# Editing a nanobody against an ArsR family regulator

The target was an ArsR family transcriptional regulator from Desulfosporosinus.

Target sequence: MEEQIISMKSDFFKALAHPTRVRILERLAKNNEEVCVCELIEDLGVEQSNLSQHLSILRKQQIITSTKVGLRVMYRIKYPEVLTILENVQKILAQQFREGEAMMRHLAER

Starting nanobody, numbered sequentially along its chain: QVQLQESGGGLVQAGDSLRLSCAASGRTDDISTVGWFRQAPGKEREFVAGIFWYTGGTHYADFVKGRFTISRDNVKNTVYLQMNSLKPEDTAVYYCAAILRARRTTRPEDFDYWGQGTQVTVSS

This is the structural model for those sequences.
């Protein structure tokens, strides 16, 4: 029961746990619309086969979905709650940076 | 403890563009979601667009249809609403609103802090 859901949560986080996949998701998050593969390649500066592998990982976990529009494949984030997760992570990181700066300032005054 | 101040409203003609600004002050570290709402005379406030403060992730009402773009400037603690291809039906008071949590919501009652509003009037 709970063991299976814990494993599913772990697999979900593993799908997010890569710099390229975080960059893909944050790029998709800045549009209310779908983004083509060509734009992702250009904006992220990654090689096409590498991008395709990461998109496959995200798609298999249903974090993103795709549609064909003419000759172009378009991607979007499937569940808006993914954006909430990313925002909360960055808010935590921002707080950690502020705490670290305060600590260094305190030590320098001594 | 958050104050929001809108600016950039005015009178424009149909087809024109206008950029609204929402300057945040006070304990802005606690903000996580900022939204724009609008209210035409005799109507209820309706959601226009929202943005996450830290990541910049966005969400739009269906009627926007790519005409409006929400963005933010972390250095100035300011959120913008770029409104293009304005129509007379876009005439309303536009409000900036904030929540201290990351939440994608279109409901005005979910927002804790509100600006005073800025009037946008689009003539035909």
């Amino acid at each position: 029961m709970e063991e299976q859901i814990i494993s599913m949560k772990s697999d979900f986080f593993k799908a997010l746990a890569h710099p390229t996949r975080v960059r893909i998701l944050e790029r998709l998050a800045k549009n209310n619309e779908e983004v083509c593969v060509c734009e992702l390649i250009e904006d992220l500066g990654v090689e096409q086969s590498n991008l395709s592998q990461h998109l496959s990982i995200l798609r298999k976990q249903q974090i993103i979905t795709s549609t064909k529009v003419g000759l172009r494949v378009m991607y979007r984030i499937k569940y808006p709650e993914v954006l909430t997760i990313l925002e909360n992570v960055q808010k935590i990181l921002a707080q950690q940076f502020r705490e670290g700066e305060a600590m260094m300032r305190h030590l320098a005054e001594r | 403890q958050v104050q929001l101040q809108e600016s950039g409203g005015g009178l424009v003609q149909a087809g024109d563009s206008l950029r609204l600004s929402c300057a945040a002050s006070g304990r802005t570290d606690d903000i996580s979601t900022v939204g724009w709402f609008r209210q035409a005379p005799g109507k209820e406030r309706e959601f226009v667009a929202g943005i996450f403060w830290y990541t910049g992730g966005t969400h739009y009402a269906d009627f926007v249809k790519g005409r409006f773009t929400i963005s933010r400037d972390n250095v100035k603690n300011t959120v913008y609403l770029q409104m293009n291809s304005l129509k007379p039906e876009d005439t309303a008071v536009y409000y900036c609103a904030a929540i201290l949590r990351a939440r994608r919501t279109t409901r005005p009652e979910d927002f804790d802090y509100w600006g005073q509003g800025t009037q946008v009037t689009v003539s035909s």

All structures and binding effects described here, however plausible, were computed rather than measured.

## Ser32Asp, Phe52Ile and Trp53Ile

The first variant combined three edits. The binder's Ser32, in CDR1, grazed target Glu87 and Lys91. In CDR2, Phe52 rested against target Leu83, Thr84 and Glu87, while Trp53 hydrogen-bonded to Glu87 through its backbone.

The result was a large predicted loss, and the starting design remained the current lead. No reliable binding pose emerged. Removing two aromatic rings may have hollowed out the binding surface, though no single edit could be blamed.

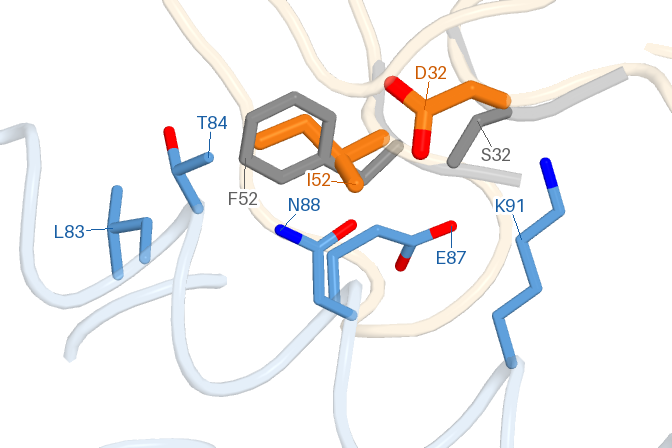
Phe52Ile and Ser32Asp overlaid on the earlier pose near target Leu83, Glu87 and Lys91, with old side chains gray, new ones orange and target residues blue. These views use one predicted model apiece and draw its polar contacts as dashes; only those that persist from model to model count as bonds in the text.

## Arg104His

Arg104, in the binder's CDR3, lay against target Pro80. With histidine there, predicted affinity increased, and this variant became the current lead.

His104 kept the proline contact, and elsewhere binder Thr58 gained a hydrogen bond to the backbone of target Lys30. A compact ring may suit proline's small nonpolar surface better than a long, charged chain does.

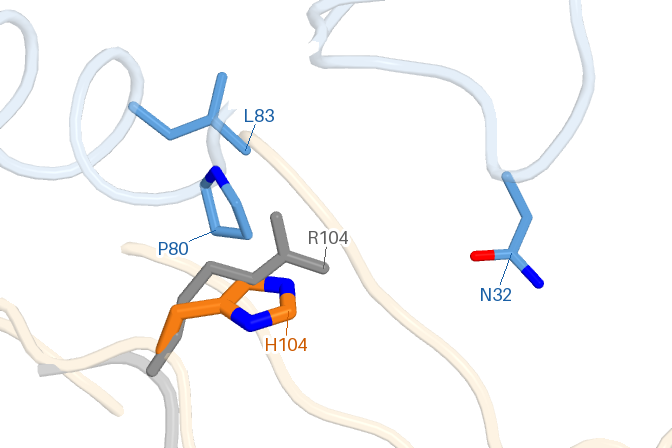
Arg104His with target Asn32, Pro80 and Leu83.

## Asp29Tyr, Tyr54Asp and Thr58Glu

Binder Asp29, in CDR1, formed a salt bridge with target Arg98. In CDR2, Tyr54 lay along a target helix at Glu87, Gln90, Lys91 and Ala94, and Thr58 hydrogen-bonded to the target backbone at Ala29 and Lys30.

Together, these edits were expected to hurt badly, and they were dropped. The complex could not be modelled with confidence. Plausible causes included giving up the salt bridge and replacing a broad ring with a negative charge beside target Glu87.

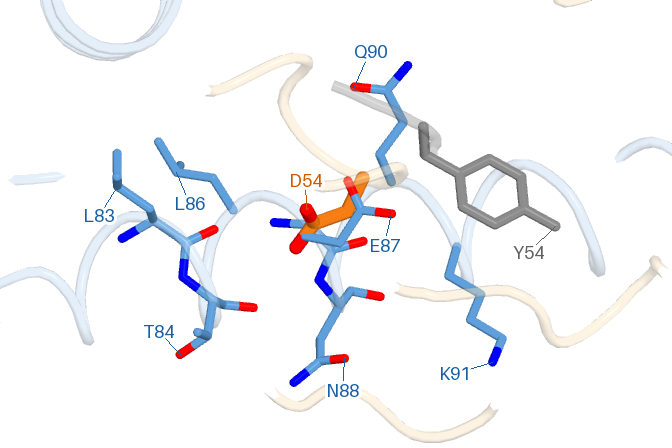
Tyr54Asp overlaid on the earlier pose near target Glu87, Gln90 and Lys91.

## Tyr54Phe, Gly56Asp and Leu100Phe

This variant removed the hydroxyl from the binder's helix-facing Tyr54. It also changed CDR2's Gly56, which skimmed target Lys30, and CDR3's Leu100, whose backbone hydrogen-bonded to target Lys91.

Predicted affinity fell sharply, so the current lead stayed. With no dependable pose, the cause was unclear, although replacing a flexible glycine or enlarging a leucine could have distorted the loops.

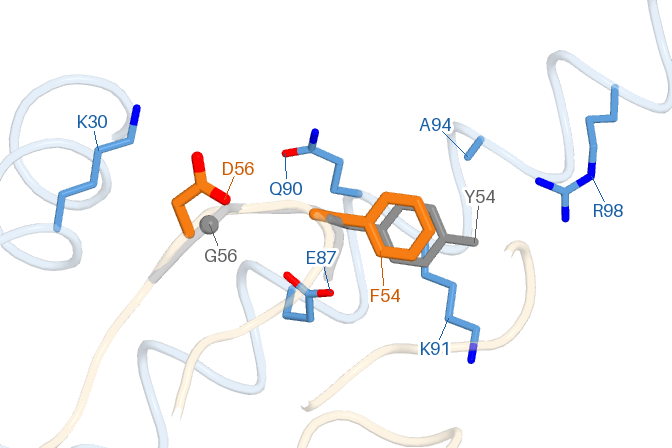
Tyr54Phe and Gly56Asp with target Lys30, Glu87, Gln90 and Lys91.

## Tyr54His, Thr55Tyr and Thr58Arg

All three edits fell in CDR2. Besides Tyr54 and Thr58, they replaced Thr55, which nestled against target Leu86, Glu87 and Gln90 and hydrogen-bonded to Glu87 through both side chain and backbone.

The variant was expected to be a much weaker binder and was set aside. Tyr55 reached target Glu26 and Ala29, while His54 gained a side-chain bond to target Glu87 but lost touch with Ala94. Arg58 paired its backbone with target Lys30 instead of Ala29, and binder Trp53 lost its bond to Glu87. The new contacts apparently could not make up for a differently seated loop.

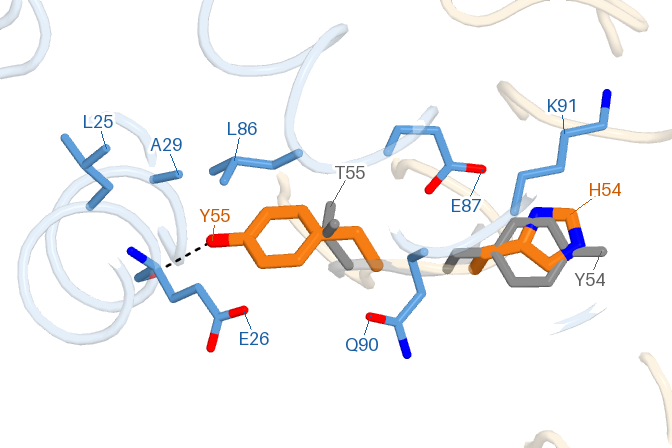
Thr55Tyr and Tyr54His with target Glu26, Ala29, Glu87 and Gln90.

## Thr58Met

Binder Thr58 held target Ala29 backbone to backbone and offered its hydroxyl to the backbone of Lys30. Methionine left predicted affinity essentially unchanged, and the edit was not kept.

Met58 preserved the Ala29 bond and leaned against target Lys30. The added packing probably offset the lost hydroxyl bond.

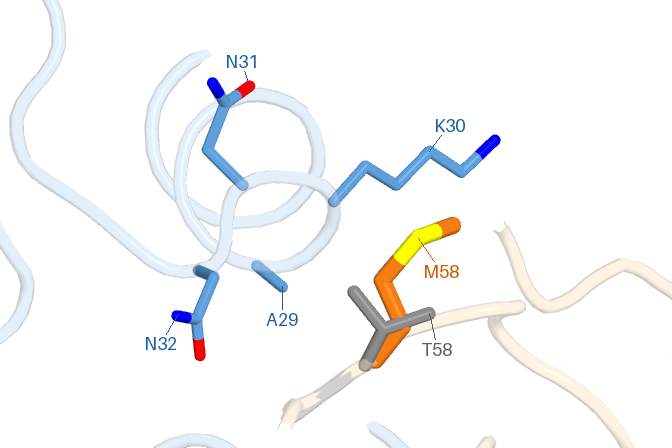
Thr58Met with target Ala29, Lys30, Asn31 and Asn32.

## Tyr54Phe

Binder Tyr54 covered target Glu87, Gln90, Lys91 and Ala94, with backbone hydrogen bonds to the first two. Removing only its hydroxyl gave a predicted loss, so tyrosine stayed.

Phe54 retained those contacts, but binder Ser32 lost a hydrogen bond to target Lys91. The hydroxyl may have helped organize the polar groups around that lysine.

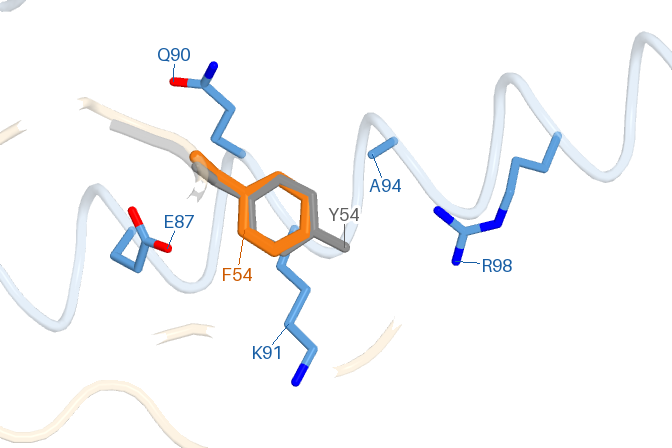
Tyr54Phe with target Glu87, Gln90, Lys91 and Ala94.

## Tyr54Ser

Here the binder's same tyrosine, spread across the target helix, became serine, which has a hydroxyl but no ring. Predicted affinity decreased steeply, and the edit was discarded.

No convincing pose was found. Serine was presumably too short to cover target Ala94 and the nonpolar stems of the surrounding side chains.

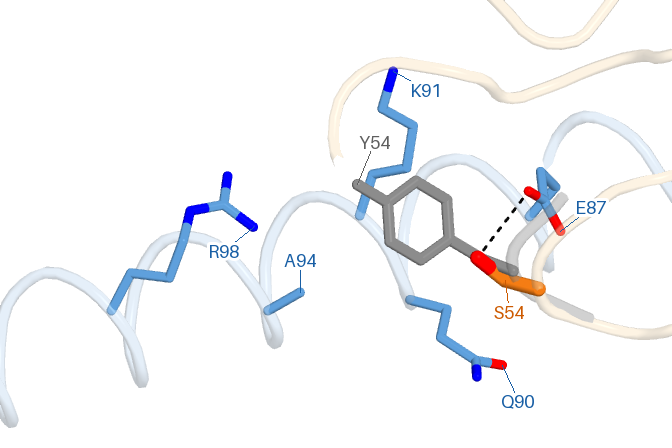
Tyr54Ser with target Glu87, Gln90, Lys91 and Ala94.

## Ser32Lys

In the current lead, Ser32 hydrogen-bonded to target Lys91. Putting lysine in its place was expected to hurt severely, and serine was retained.

The variant could not be placed reliably on the target. A long, positive side chain would likely crowd and repel Lys91.

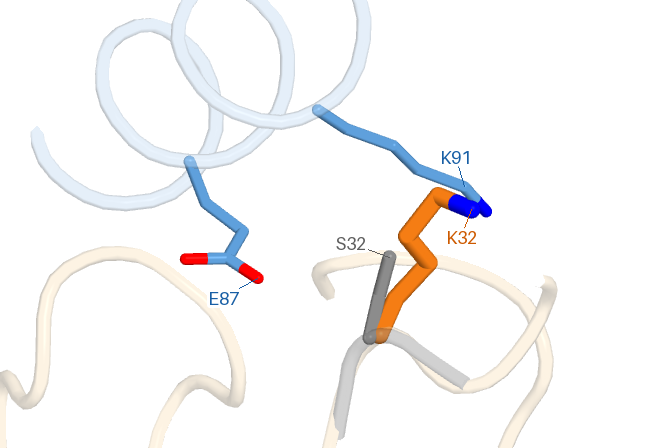
Ser32Lys overlaid on the earlier pose near target Glu87 and Lys91.

## Thr55Ile

Binder Thr55 touched target Leu86, Glu87 and Gln90, and its hydroxyl bonded to Glu87. Isoleucine, similarly branched but larger and nonpolar, produced a predicted gain, making this variant the current lead.

Ile55 gave up the side-chain hydrogen bond, kept the backbone one and extended its packing to target Glu26 and Leu83. Filling this space between helical segments seemed to be worth more than the polar contact.

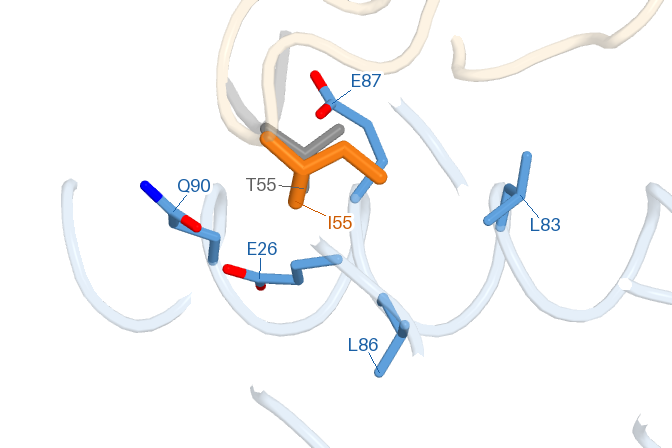
Thr55Ile with target Glu26, Leu83, Leu86, Glu87 and Gln90.

## Asp29Leu, Tyr54Phe and Thr58Ser

These edits altered binder Asp29, salt-bridged to target Arg98; Tyr54, lying on the target helix; and Thr58, whose backbone paired with target Ala29. The combination was expected to be a weaker binder and went no further.

Leu29 still touched Arg98 but lacked the salt bridge, Phe54 kept the tyrosine's contacts, and Ser58 added hydrogen bonds to target Asn31 and Asn32. Tyr54Phe had already brought a predicted loss alone, so it may have contributed here.

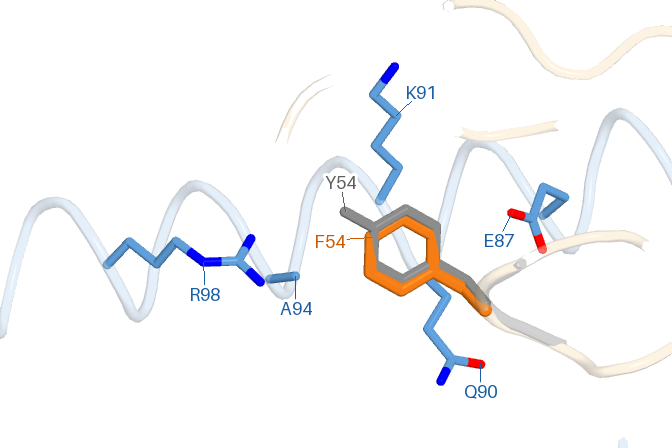
Tyr54Phe beside target Glu87, Lys91, Ala94 and Arg98.

## Thr58Met alongside Ile55

With Ile55 in place, binder Thr58 made just its backbone bond to target Ala29. Methionine was expected to make no appreciable difference, and the current lead stood.

Met58 again kept that bond and rested on target Lys30. A contact made through the backbone would explain why either side chain served.

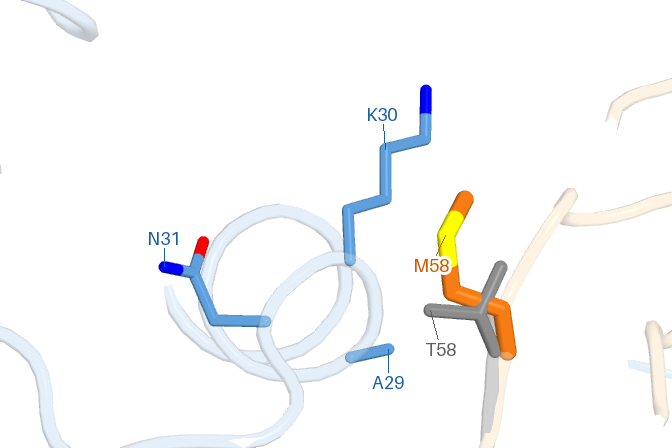
Thr58Met beside target Ala29, Lys30 and Asn31.

## Asp29Gln, Thr58Met and Ile99Met

Binder Asp29 paired with target Arg98, and Thr58 with target Ala29, while CDR3's Ile99 had no lasting contact with the target. This variant was expected to be a stronger binder, and all three edits passed into the current lead.

Gln29 lay against Arg98 without a salt bridge, Met58 added packing against target Lys30, and Met99 still made no consistent contact. Since Thr58Met alone had been neutral, the gain probably involved the other edits or the combination. The contacts did not explain it.

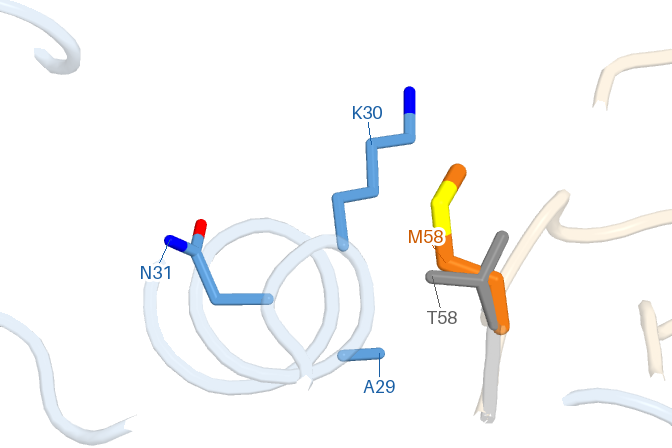
Thr58Met near target Ala29, Lys30 and Asn31.

## Tyr54Ile

The binder's Tyr54 still spanned target Glu87, Gln90, Lys91 and Ala94. Swapping it for isoleucine brought a large predicted loss, leaving the current lead in place.

As with serine, no trustworthy pose emerged. Nonpolar bulk alone appeared insufficient, suggesting that this stretch of helix suited a long, flat ring.

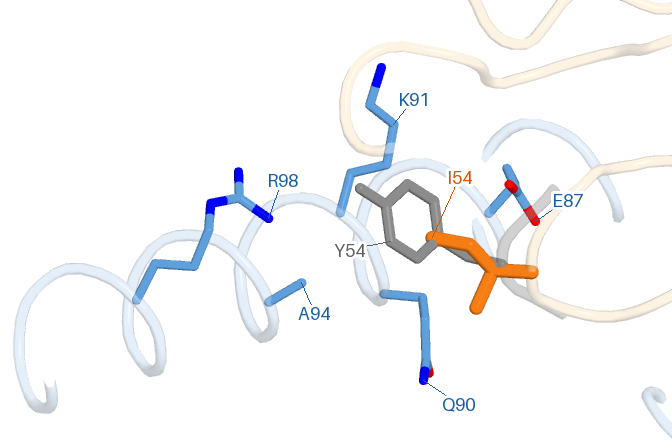
Tyr54Ile with target Glu87, Gln90, Lys91 and Ala94.

## Ile55Thr

Binder Ile55 now sat against target Glu26, Leu86, Glu87 and Gln90. Restoring the original threonine was expected to hurt, so isoleucine stayed.

Thr55 recovered its side-chain hydrogen bond to Glu87 but no longer reached Glu26. This supported the idea that fuller packing mattered more here.

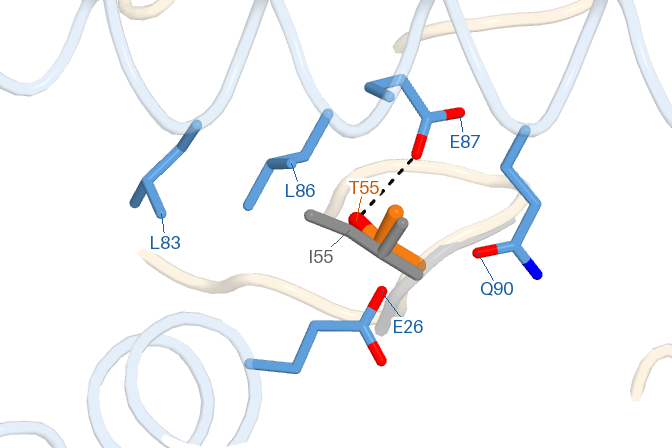
Ile55Thr with target Glu26, Leu86, Glu87 and Gln90.

## Ile31Lys

Ile31, in the binder's CDR1, only brushed target Lys91. Predicted affinity decreased with lysine there, and the edit was dropped.

Lys31 made no persistent contact with the target, so the interface offered little explanation. Isoleucine may have supported the loop's shape, or the added positive charge may have been unfavorable near Lys91.

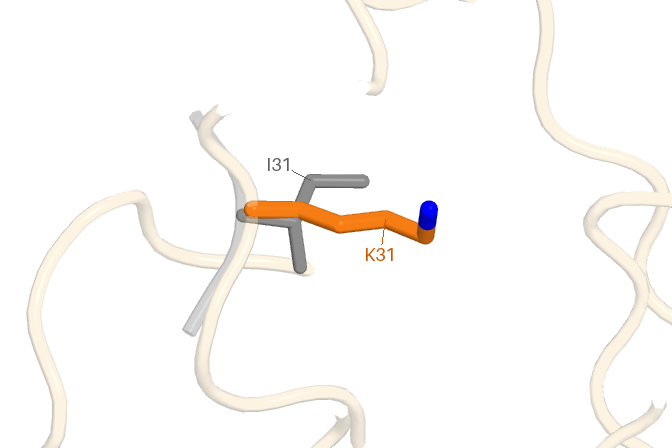
Ile31Lys, with no target residue close enough to be drawn.

## Tyr54Phe, Gly57Asn and Arg103Phe

Along with the helix-facing Tyr54, this variant changed two peripheral binder residues: CDR2's Gly57, which grazed target Ala29, and CDR3's Arg103, which grazed target Thr84. It was expected to be a far weaker binder and was not adopted.

Asn57 bonded to the backbone of Ala29 and touched target Leu83, binder Ala102 gained a backbone bond to Thr84, and Phe103 stayed marginal. However, Phe54 and Met58 lost their backbone bonds to target Gln90 and Ala29, respectively, while Phe52 slipped off Thr84 and Ile55 off target Glu26. Asparagine may have displaced CDR2, though its effect was not isolated.

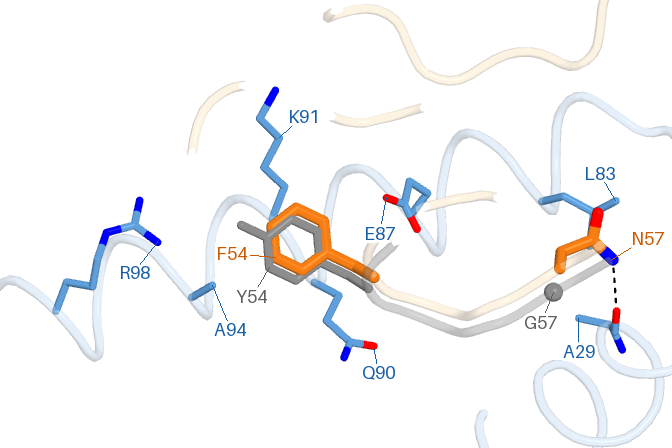
Tyr54Phe and Gly57Asn with target Ala29, Leu83, Glu87 and Gln90.

## Ile55Val

This edit trimmed one carbon from binder Ile55, which contacted target Glu26, Leu86, Glu87 and Gln90. The predicted loss was large, and isoleucine was kept.

Val55 held the other contacts but fell short of Glu26. Valine offered neither isoleucine's reach nor threonine's hydroxyl, which may be why it fared worse than both, although the contacts hardly accounted for so large a drop.

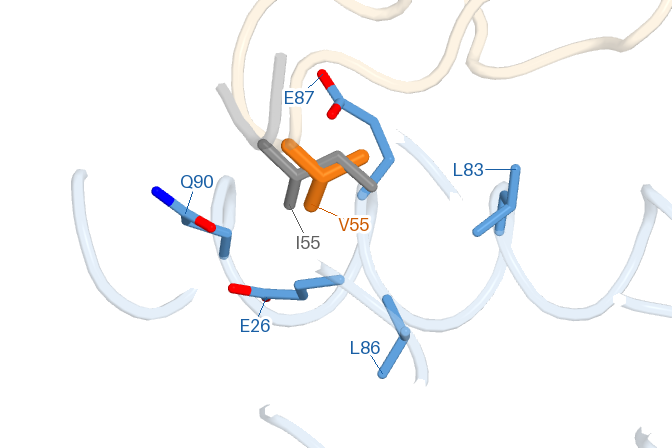
Ile55Val with target Glu26, Leu86, Glu87 and Gln90.

## What this target wants from a binder

The best design carried Asp29Gln, Thr55Ile, Thr58Met, Ile99Met and Arg104His. It had a confidently modelled interface and was expected to be a much stronger binder than the starting nanobody.

Final sequence: QVQLQESGGGLVQAGDSLRLSCAASGRTQDISTVGWFRQAPGKEREFVAGIFWYIGGMHYADFVKGRFTISRDNVKNTVYLQMNSLKPEDTAVYYCAAMLRARHTTRPEDFDYWGQGTQVTVSS

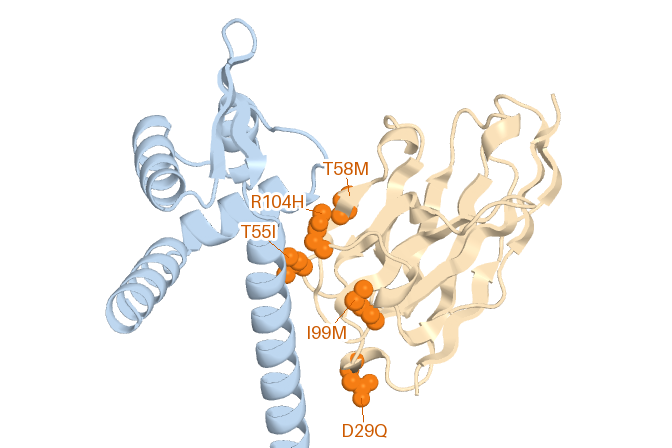
The whole final complex, with the target pale blue, the binder pale orange and side chains that differ from the start as orange spheres.

The predictions favored an interface carried by CDR2, lying along the target helix from Leu83 to Ala94. Binder position 54 did best with tyrosine, apparently using both ring and hydroxyl. Position 55 did best with isoleucine, a branched nonpolar side chain long enough to reach target Glu26. The binder's aromatic Phe52 and Trp53 stayed beside them, though neither was tested alone.

Around that core, the predictions favored a small hydrogen-bonding serine at binder position 32, facing target Lys91, and a compact histidine at 104, against target Pro80. Binder position 58 accepted threonine or methionine with its backbone bond intact, and the salt bridge from position 29 appeared dispensable.

The predictions argued against shrinking binder positions 54 or 55 and against lysine at 31 or 32. Replacing the CDR2 glycines also looked risky, though that evidence came only from combined edits. Extra hydrogen bonds did not by themselves bring a predicted gain, and preserving the close fit of CDR2 seemed to matter more.